Student: The target is 5-hydroxyisourate hydrolase from Exophiala mesophila: MASPITCHVLNTLSGTPAAGLNATLTLLSASDSNSVGQSPVSFTALTNEDGRVKDWTSTADKSLFDTLEQFATGERVPWSIKFEIGEWYDRQGVESFWPEVEVKFYVKKGERHYHVPVLVGPWTYTTYRGS

The starting design is a 92-residue minibinder: GYYIKVFVFPSDEEDENGNEWLDVIIVVLRVDDHGIPIVIYVREIKVKVDSNGNARVRVEIRVQGYLVRVKVRRDGETGRIYVSTVLERIPQ

Predicted complex (target, then binder):
């Protein structure tokens, strides 16, 4: 079963998926994100050959699913996914205006899943709520 | 100028009946006077894959005085994806 939070990154410059792109999914919370000297709860992944992240890796023992279970049903919680597109374009010899792209979105417990598509380019990027 | 990029991928999930789907993402871009491509339209469509592995869709999009026609077909025998795009000026 796919992760409750997925993303899909497409390179508009080449018309191909953004494969091998580093992505970081971060739980944004006032109590966690504002703590000095504490790392926020985060997950990492590398986009696959289709430009998708289907599974996330935690640096802690708590899974993404278990992290989402701690919230109340219907509670709206902010998250972000950061894409390291500057280094990704650098590996292709392309100069990007963007060092990274970070998309913030709300996740509400009780919904089936969330999909975050991003169309990247070295001068523009576009995102929208996926299905 | 205007151009169209079409991306086709297997969907990450099956529906409640176990059906397979394709994700078809149609992107219309306008290149500005400095050569920078700007996304002006995006459409994401799920297309059902039949029991033989075939799928097809035809999409018409009107954007900034143009008609964009996209046809996508998957051949169930080979898995090959065929994409046809046409950009036509809409008469005023």
């Amino acid at each position: 079963m796919a992760s409750p939070i997925t993303c899909h990154v497409l390179n508009t410059l080449s018309g191909t998926p953004a494969a091998g792109l580093n992505a970081t999914l971060t739980l944004l919370s006032a109590s966690d994100s504002n703590s000095v000297g504490q790392s926020p709860v985060s997950f990492t992944a590398l986009t696959n050959e289709d430009g998708r992240v289907k599974d996330w890796t935690s640096t802690a023992d708590k899974s993404l699913f278990d992290t989402l279970e701690q919230f109340a049903t219907g509670e709206r919680v902010p998250w972000s996914i950061k894409f390291e597109i500057g280094e990704w374009y650098d590996r292709q010899g392309v100069e990007s205006f963007w060092p990274e792209v970070e998309v913030k979105f709300y996740v509400k417990k009780g919904e089936r899943h969330y999909h975050v598509p991003v169309l990247v380019g070295p001068w523009t990027y576009t995102t929208y709520r996926g299905s | 100028g205007y151009y169209i990029k079409v991306f086709v991928f297997p969907s990450d999930e099956e529906d409640e009946n176990g059906n397979e789907w394709l994700d078809v993402i149609i992107v219309v871009l306008r290149v500005d006077d400095h050569g920078i491509p700007i996304v002006i339209y995006v459409r994401e469509i799920k297309v059902k894959v039949d029991s033989n592995g075939n799928a097809r869709v035809r999409v018409e999009i009107r954007v900034q005085g143009y008609l964009v026609r996209v046809k996508v077909r998957r051949d169930g025998e080979t898995g090959r994806i065929y994409v046809s795009t046409v950009l036509e000026r809409i008469p005023q």

Where do they meet?

Tutor: Every structure and binding change here is computed, not measured. On the binder's first strand, Lys5, Phe7 and Phe9 cover a patch around target Leu10, Thr12, Gly15, Thr16 and Pro17. On the second, Ile25 meets target Leu10, and Val27 target Leu119. On the third, Ile36, Val39 and Val42 lie against target Trp123, Leu119, Thr126 and Tyr128. Binder Asp12 and Asp23 form salt bridges with target Arg52, and Asp12 also with target Lys54. This design is our first reference.

Student: Does the F7Y+V39F mutant bind more tightly than the reference?

Tutor: No, predicted binding is weaker. Binder Phe7 normally rests on target Leu10, Gly15 and Thr16, and Val39 on target Leu119 and Thr126. Both swaps add bulk, which may crowd these contacts, but the mutant cannot be placed reliably.

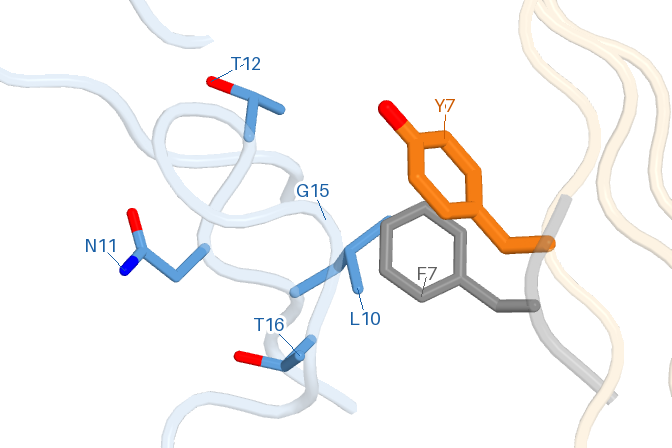
F7Y, with the old side chain gray, the new one orange, and target residues including Leu10, Gly15 and Thr16 blue. The close-ups each come from a single predicted structure, whose polar contacts are dashed; the text goes by what most predictions agree on, which may be fewer bonds.

Student: Is F7S+S11T tolerated without loss of affinity?

Tutor: No, much of the predicted affinity is lost, and no dependable pose emerges. Binder Ser11 only grazes target Arg52, so losing the Phe7 ring over target Leu10 seems the likelier cause, though the swaps are not separated.

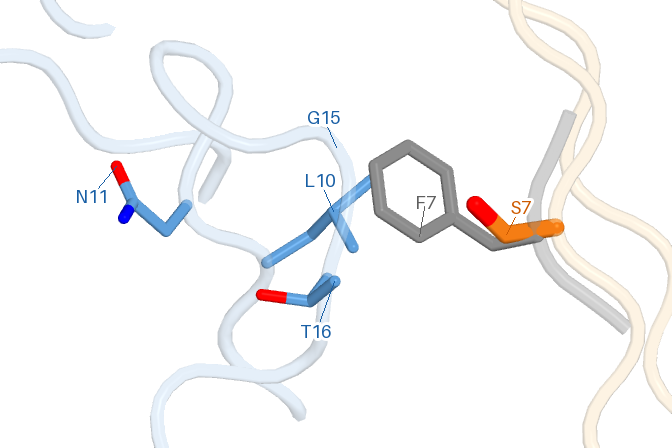
F7S beside target Leu10, Asn11, Gly15 and Thr16.

Student: Which way does D12V move binding?

Tutor: Sharply upward in the prediction, so it becomes the reference. Binder Asp12 gives up its salt bridges to target Arg52 and Lys54, and valine makes no lasting contact. The binder shifts: Phe7 trades target Leu10 and Thr16 for Thr12 and Ser14, while Phe9 trades target His8 for Gly15. Perhaps the bridges hold the strand in a less favorable position.

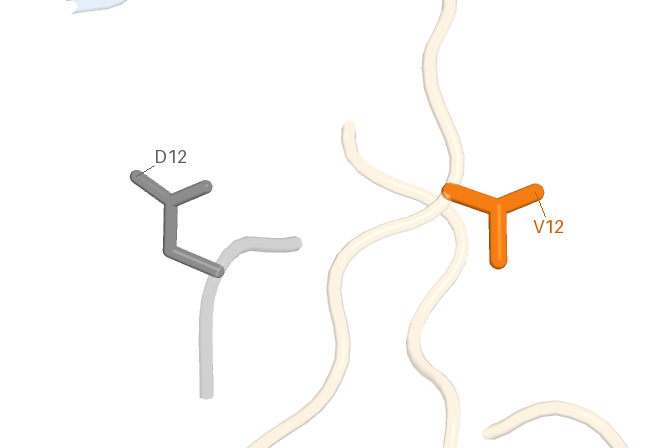
D12V, with the old binder laid onto the new pose and no target residue near enough to draw.

Student: Is V39R+E44D better, worse or the same?

Tutor: Worse, as modelled. Binder Val39 sits on target Leu119 and Thr126, whereas arginine finds no steady partner, and binder Pro37 loses its backbone hydrogen bond to target Thr124. The new Asp44 hydrogen-bonds to target Tyr128, apparently too little compensation.

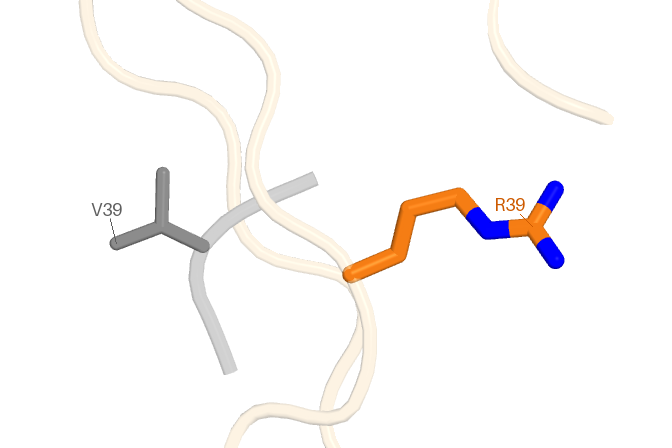
V39R, with the old binder laid onto the new pose and no target residue within drawing range.

Student: Would one expect F9W to bind less well?

Tutor: Yes, weaker binding is predicted. Tryptophan keeps binder Phe9's contacts with target Leu10, Gly15 and Thr16 and adds Pro17, while binder Glu44 gains a hydrogen bond to target Tyr128. These contacts do not explain the decline.

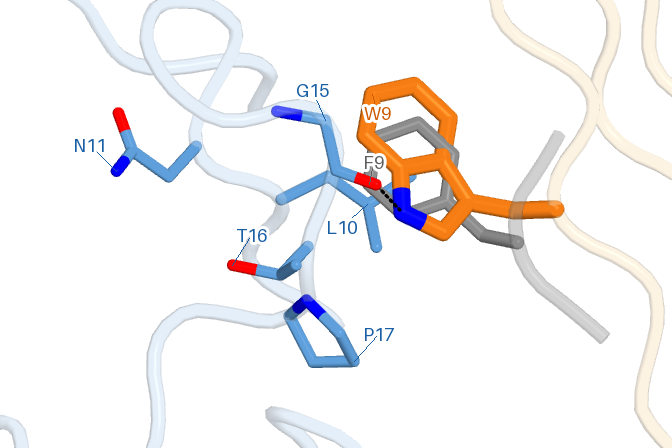
F9W beside target Leu10, Gly15, Thr16 and Pro17.

Student: Does E16K+V27H bind more tightly?

Tutor: No, computed binding is far weaker, with no trustworthy pose. Binder Glu16 lies in a loop without steady target contact, while Val27 touches target Leu119. A larger, polar histidine probably suits that leucine poorly, though the charge reversal may contribute.

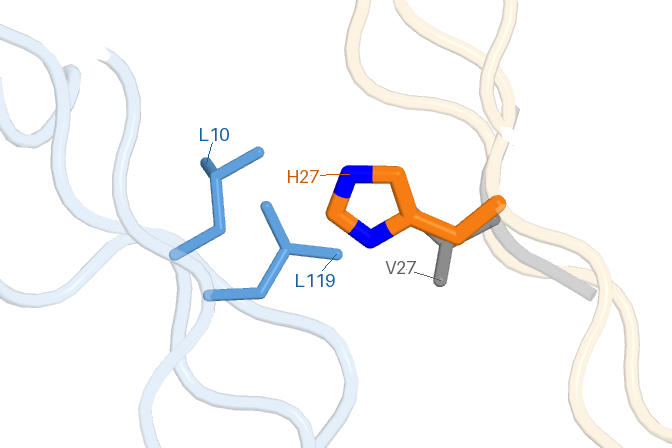
V27H beside target Leu10 and Leu119.

Student: Is F9K tolerated?

Tutor: No, predicted affinity falls steeply, and the binder's placement becomes uncertain. A flexible, charged lysine presumably cannot replace the flat, nonpolar ring lying over target Leu10, Gly15 and Thr16.

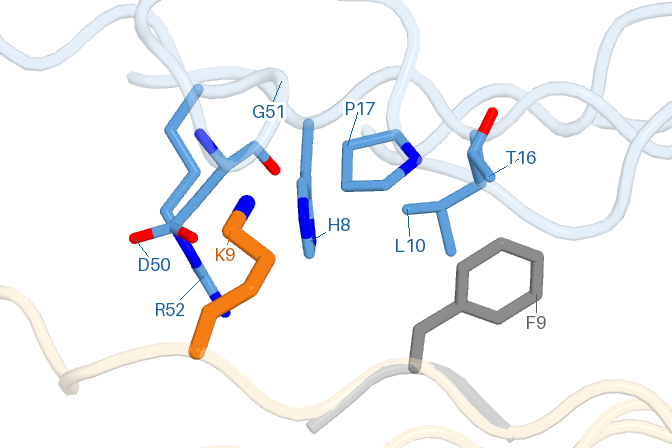
F9K laid onto the earlier pose, near target Leu10, Pro17, Asp50 and Arg52.

Student: In which direction does F7W+F9R take binding?

Tutor: Far downward, by prediction. The pose shifts, and binder Trp7 hydrogen-bonds to the backbone of target Gly15. Binder Arg9 leaves the Leu10 patch to bond with the backbone of target Asp50, close to the target's positive Arg52. Binder Glu13 also loses its salt bridge to that arginine. Repulsion and lost packing may both matter.

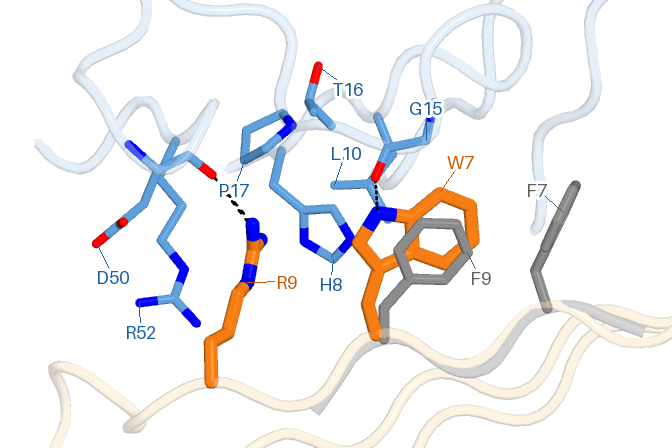
F7W+F9R near target Leu10, Gly15, Asp50 and Arg52, with the old binder laid onto the new pose.

Student: Is F9Y+G35A better, worse or the same?

Tutor: Better in the prediction, and both swaps join D12V in the reference. Binder Tyr9 keeps the ring's packing on target Leu10, Gly15 and Thr16 and adds a hydrogen bond to the backbone of target Asn11. That plausibly outweighs the contacts lost with target Thr124 and Thr126. Binder Ala35 has no stable contact, but its share is not isolated.

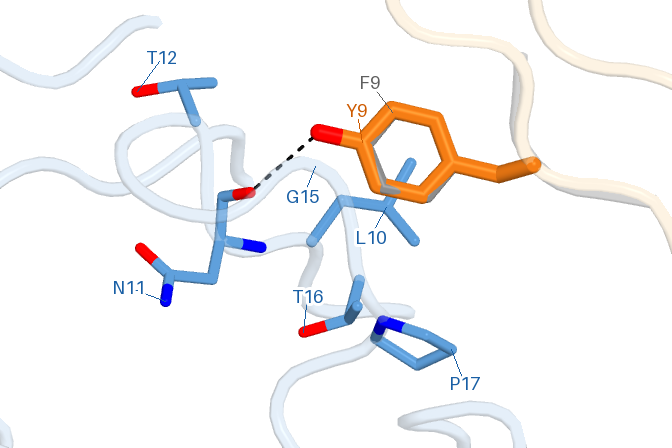
F9Y beside target Leu10, Asn11, Gly15 and Thr16.

Student: Would you expect L29Y to bind less well?

Tutor: Yes, much weaker binding is predicted. Both leucine and tyrosine touch target Thr12, but binder Phe7 loses its own contact there. The bigger ring may crowd its neighbor, although that hardly explains so large a drop.

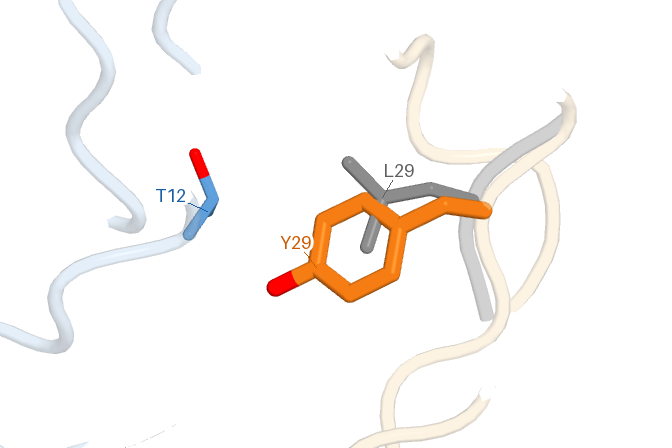
L29Y beside target Thr12.

Student: Does S11K+I25Y tighten binding?

Tutor: No, modelled binding is much weaker, and the pose is unresolved. In the reference, binder Ser11 touches target Asp50 and hydrogen-bonds to target Arg52, while Ile25 rests on target Leu10. Lysine could repel the arginine, and tyrosine could be too bulky.

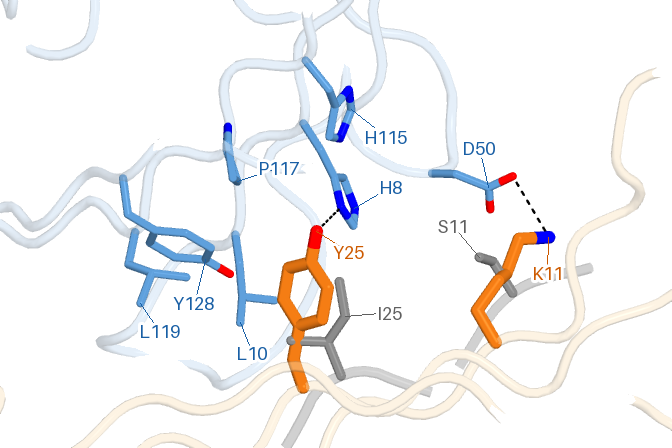
S11K+I25Y near target His8, Leu10, Asp50 and Tyr128.

Student: Can Y9I be made without losing affinity?

Tutor: No, predicted affinity drops. Isoleucine touches target Leu10 and Pro17 but gives up Gly15, Thr16 and the bond to Asn11. Being hydrophobic seems insufficient here without the ring's shape and reach.

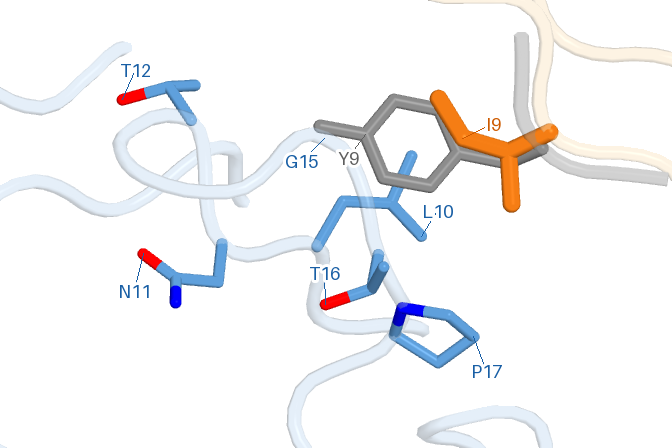
Y9I beside target Leu10, Asn11, Gly15 and Pro17.

Student: Which way does binding go with Y9H+I25E?

Tutor: Steeply downward, as computed. Binder His9 abandons tyrosine's contacts for target Pro17 and a hydrogen bond to target Asp50. Binder Glu25 bonds to target His8 and Tyr128. Neither position now covers target Leu10, and the new polar bonds probably cannot repay that loss.

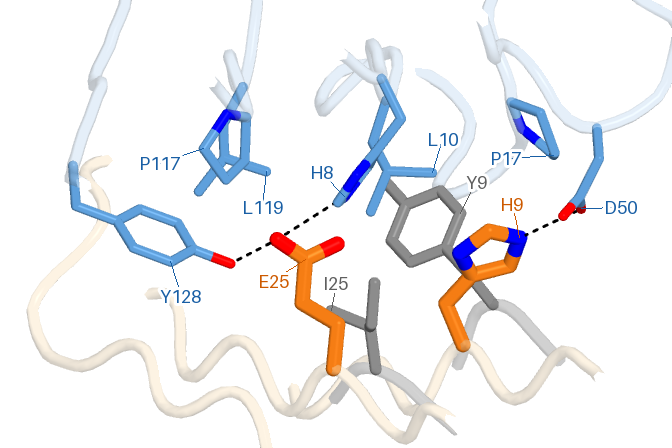
Y9H+I25E near target His8, Leu10, Pro17, Asp50 and Tyr128.

Student: Is F7S+I36M better, worse or the same?

Tutor: Far worse, by prediction. Binder Phe7 lies against target Thr12, Ser14 and Gly15, whereas serine merely brushes Gly15. Binder Met36 keeps isoleucine's contact with target Trp123 and adds Thr124. Serine may be too short, consistent with the earlier F7S mutant, but neither tests it alone.

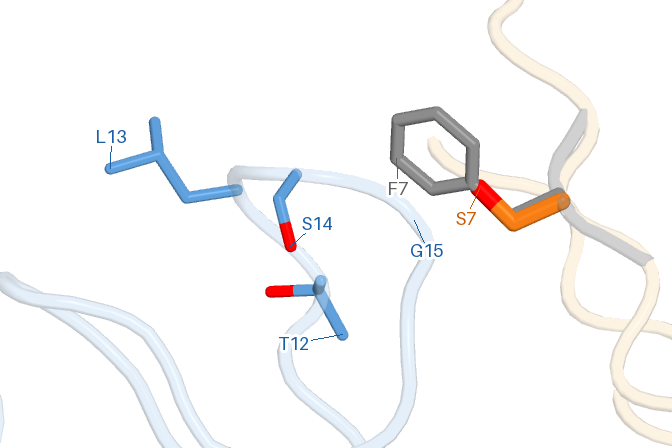
F7S beside target Thr12, Leu13, Ser14 and Gly15.

Student: Is F7N+I25V predicted to bind less well than the reference?

Tutor: No, better binding is predicted, and both swaps enter the reference. Binder Asn7 keeps the contact with target Gly15 and hydrogen-bonds to the backbone of target Thr12, while the smaller Val25 still covers target Leu10. Binder Lys5 gains bonds to the backbone of target Thr12 and Leu13, and Pro37 regains its bond to target Thr124. An amide may reach where serine cannot, though either swap could supply the gain.

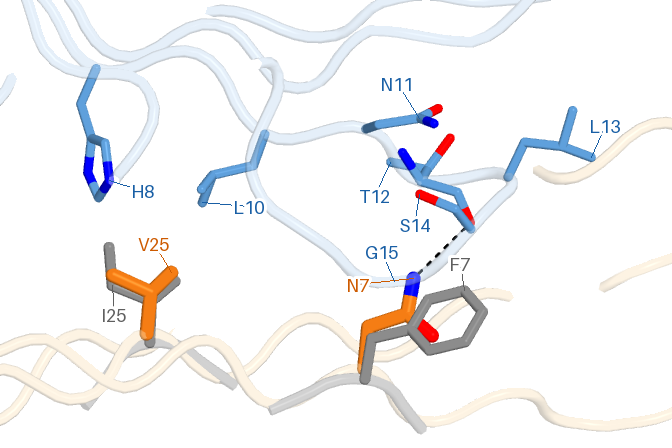
F7N+I25V near target Leu10, Thr12, Leu13 and Gly15.

Student: Does Y9V+V42Y bind more tightly?

Tutor: No, predicted binding is far weaker. Like isoleucine, binder Val9 reaches only target Leu10 and Pro17, losing the Asn11 bond. Binder Tyr42 keeps valine's contact with target Tyr128 and adds Pro117 and Leu119. That extra packing may fail to compensate, or may itself be a poor fit.

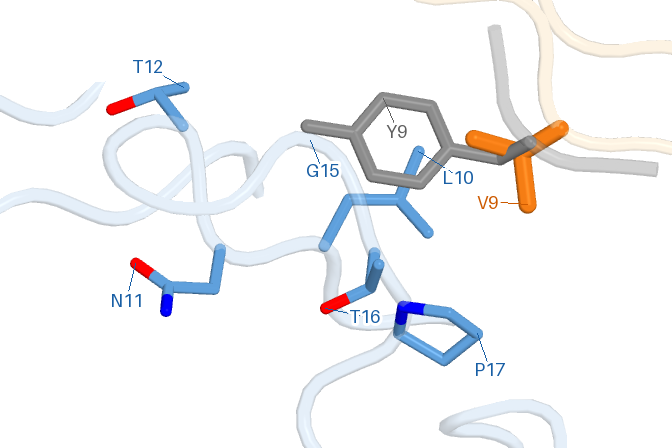
Y9V beside target Leu10, Asn11, Gly15 and Pro17.

Student: Which design comes out best overall?

Tutor: The one carrying F7N+F9Y+D12V+I25V+G35A, predicted to bind far better than the start, with a confidently modelled interface: GYYIKVNVYPSVEEDENGNEWLDVVIVVLRVDDHAIPIVIYVREIKVKVDSNGNARVRVEIRVQGYLVRVKVRRDGETGRIYVSTVLERIPQ

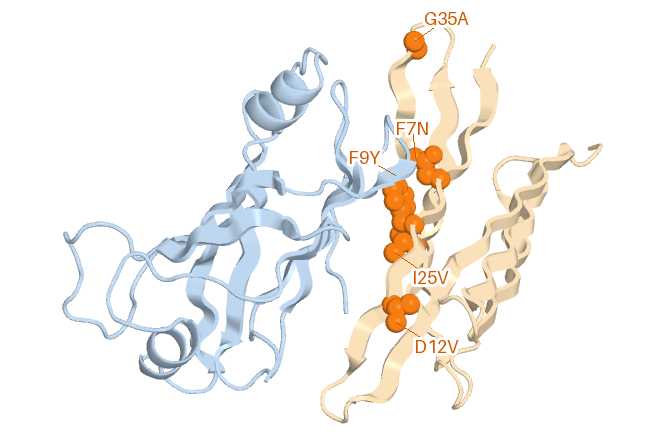
The final complex, with the target pale blue, the binder pale orange, and side chains that differ from the start as orange spheres.

Student: So what does this target want from a binder?

Tutor: The predictions favor snug nonpolar cover for target Leu10 and Leu119, edged by hydrogen bonds to the target's backbone. Binder position 9 does best with a six-membered aromatic ring, with tyrosine also reaching target Asn11. Valines at binder positions 25, 27, 39 and 42 provide compact packing, and Leu29 rests on target Thr12. Binder Lys5 and Asn7 bond to the backbone around that threonine, while binder Ser11, Glu13 and Asp23 offer polar or acidic partners to target Arg52. At binder position 12, valine is favored over aspartate despite the lost salt bridges.

The predictions disfavor lysine, isoleucine or tryptophan at binder position 9 and tyrosine at 29. Less certainly, since the swaps come in pairs, they also argue against serine at 7, positive charge near target Arg52, and bulky or charged replacements for the binder's packing valines.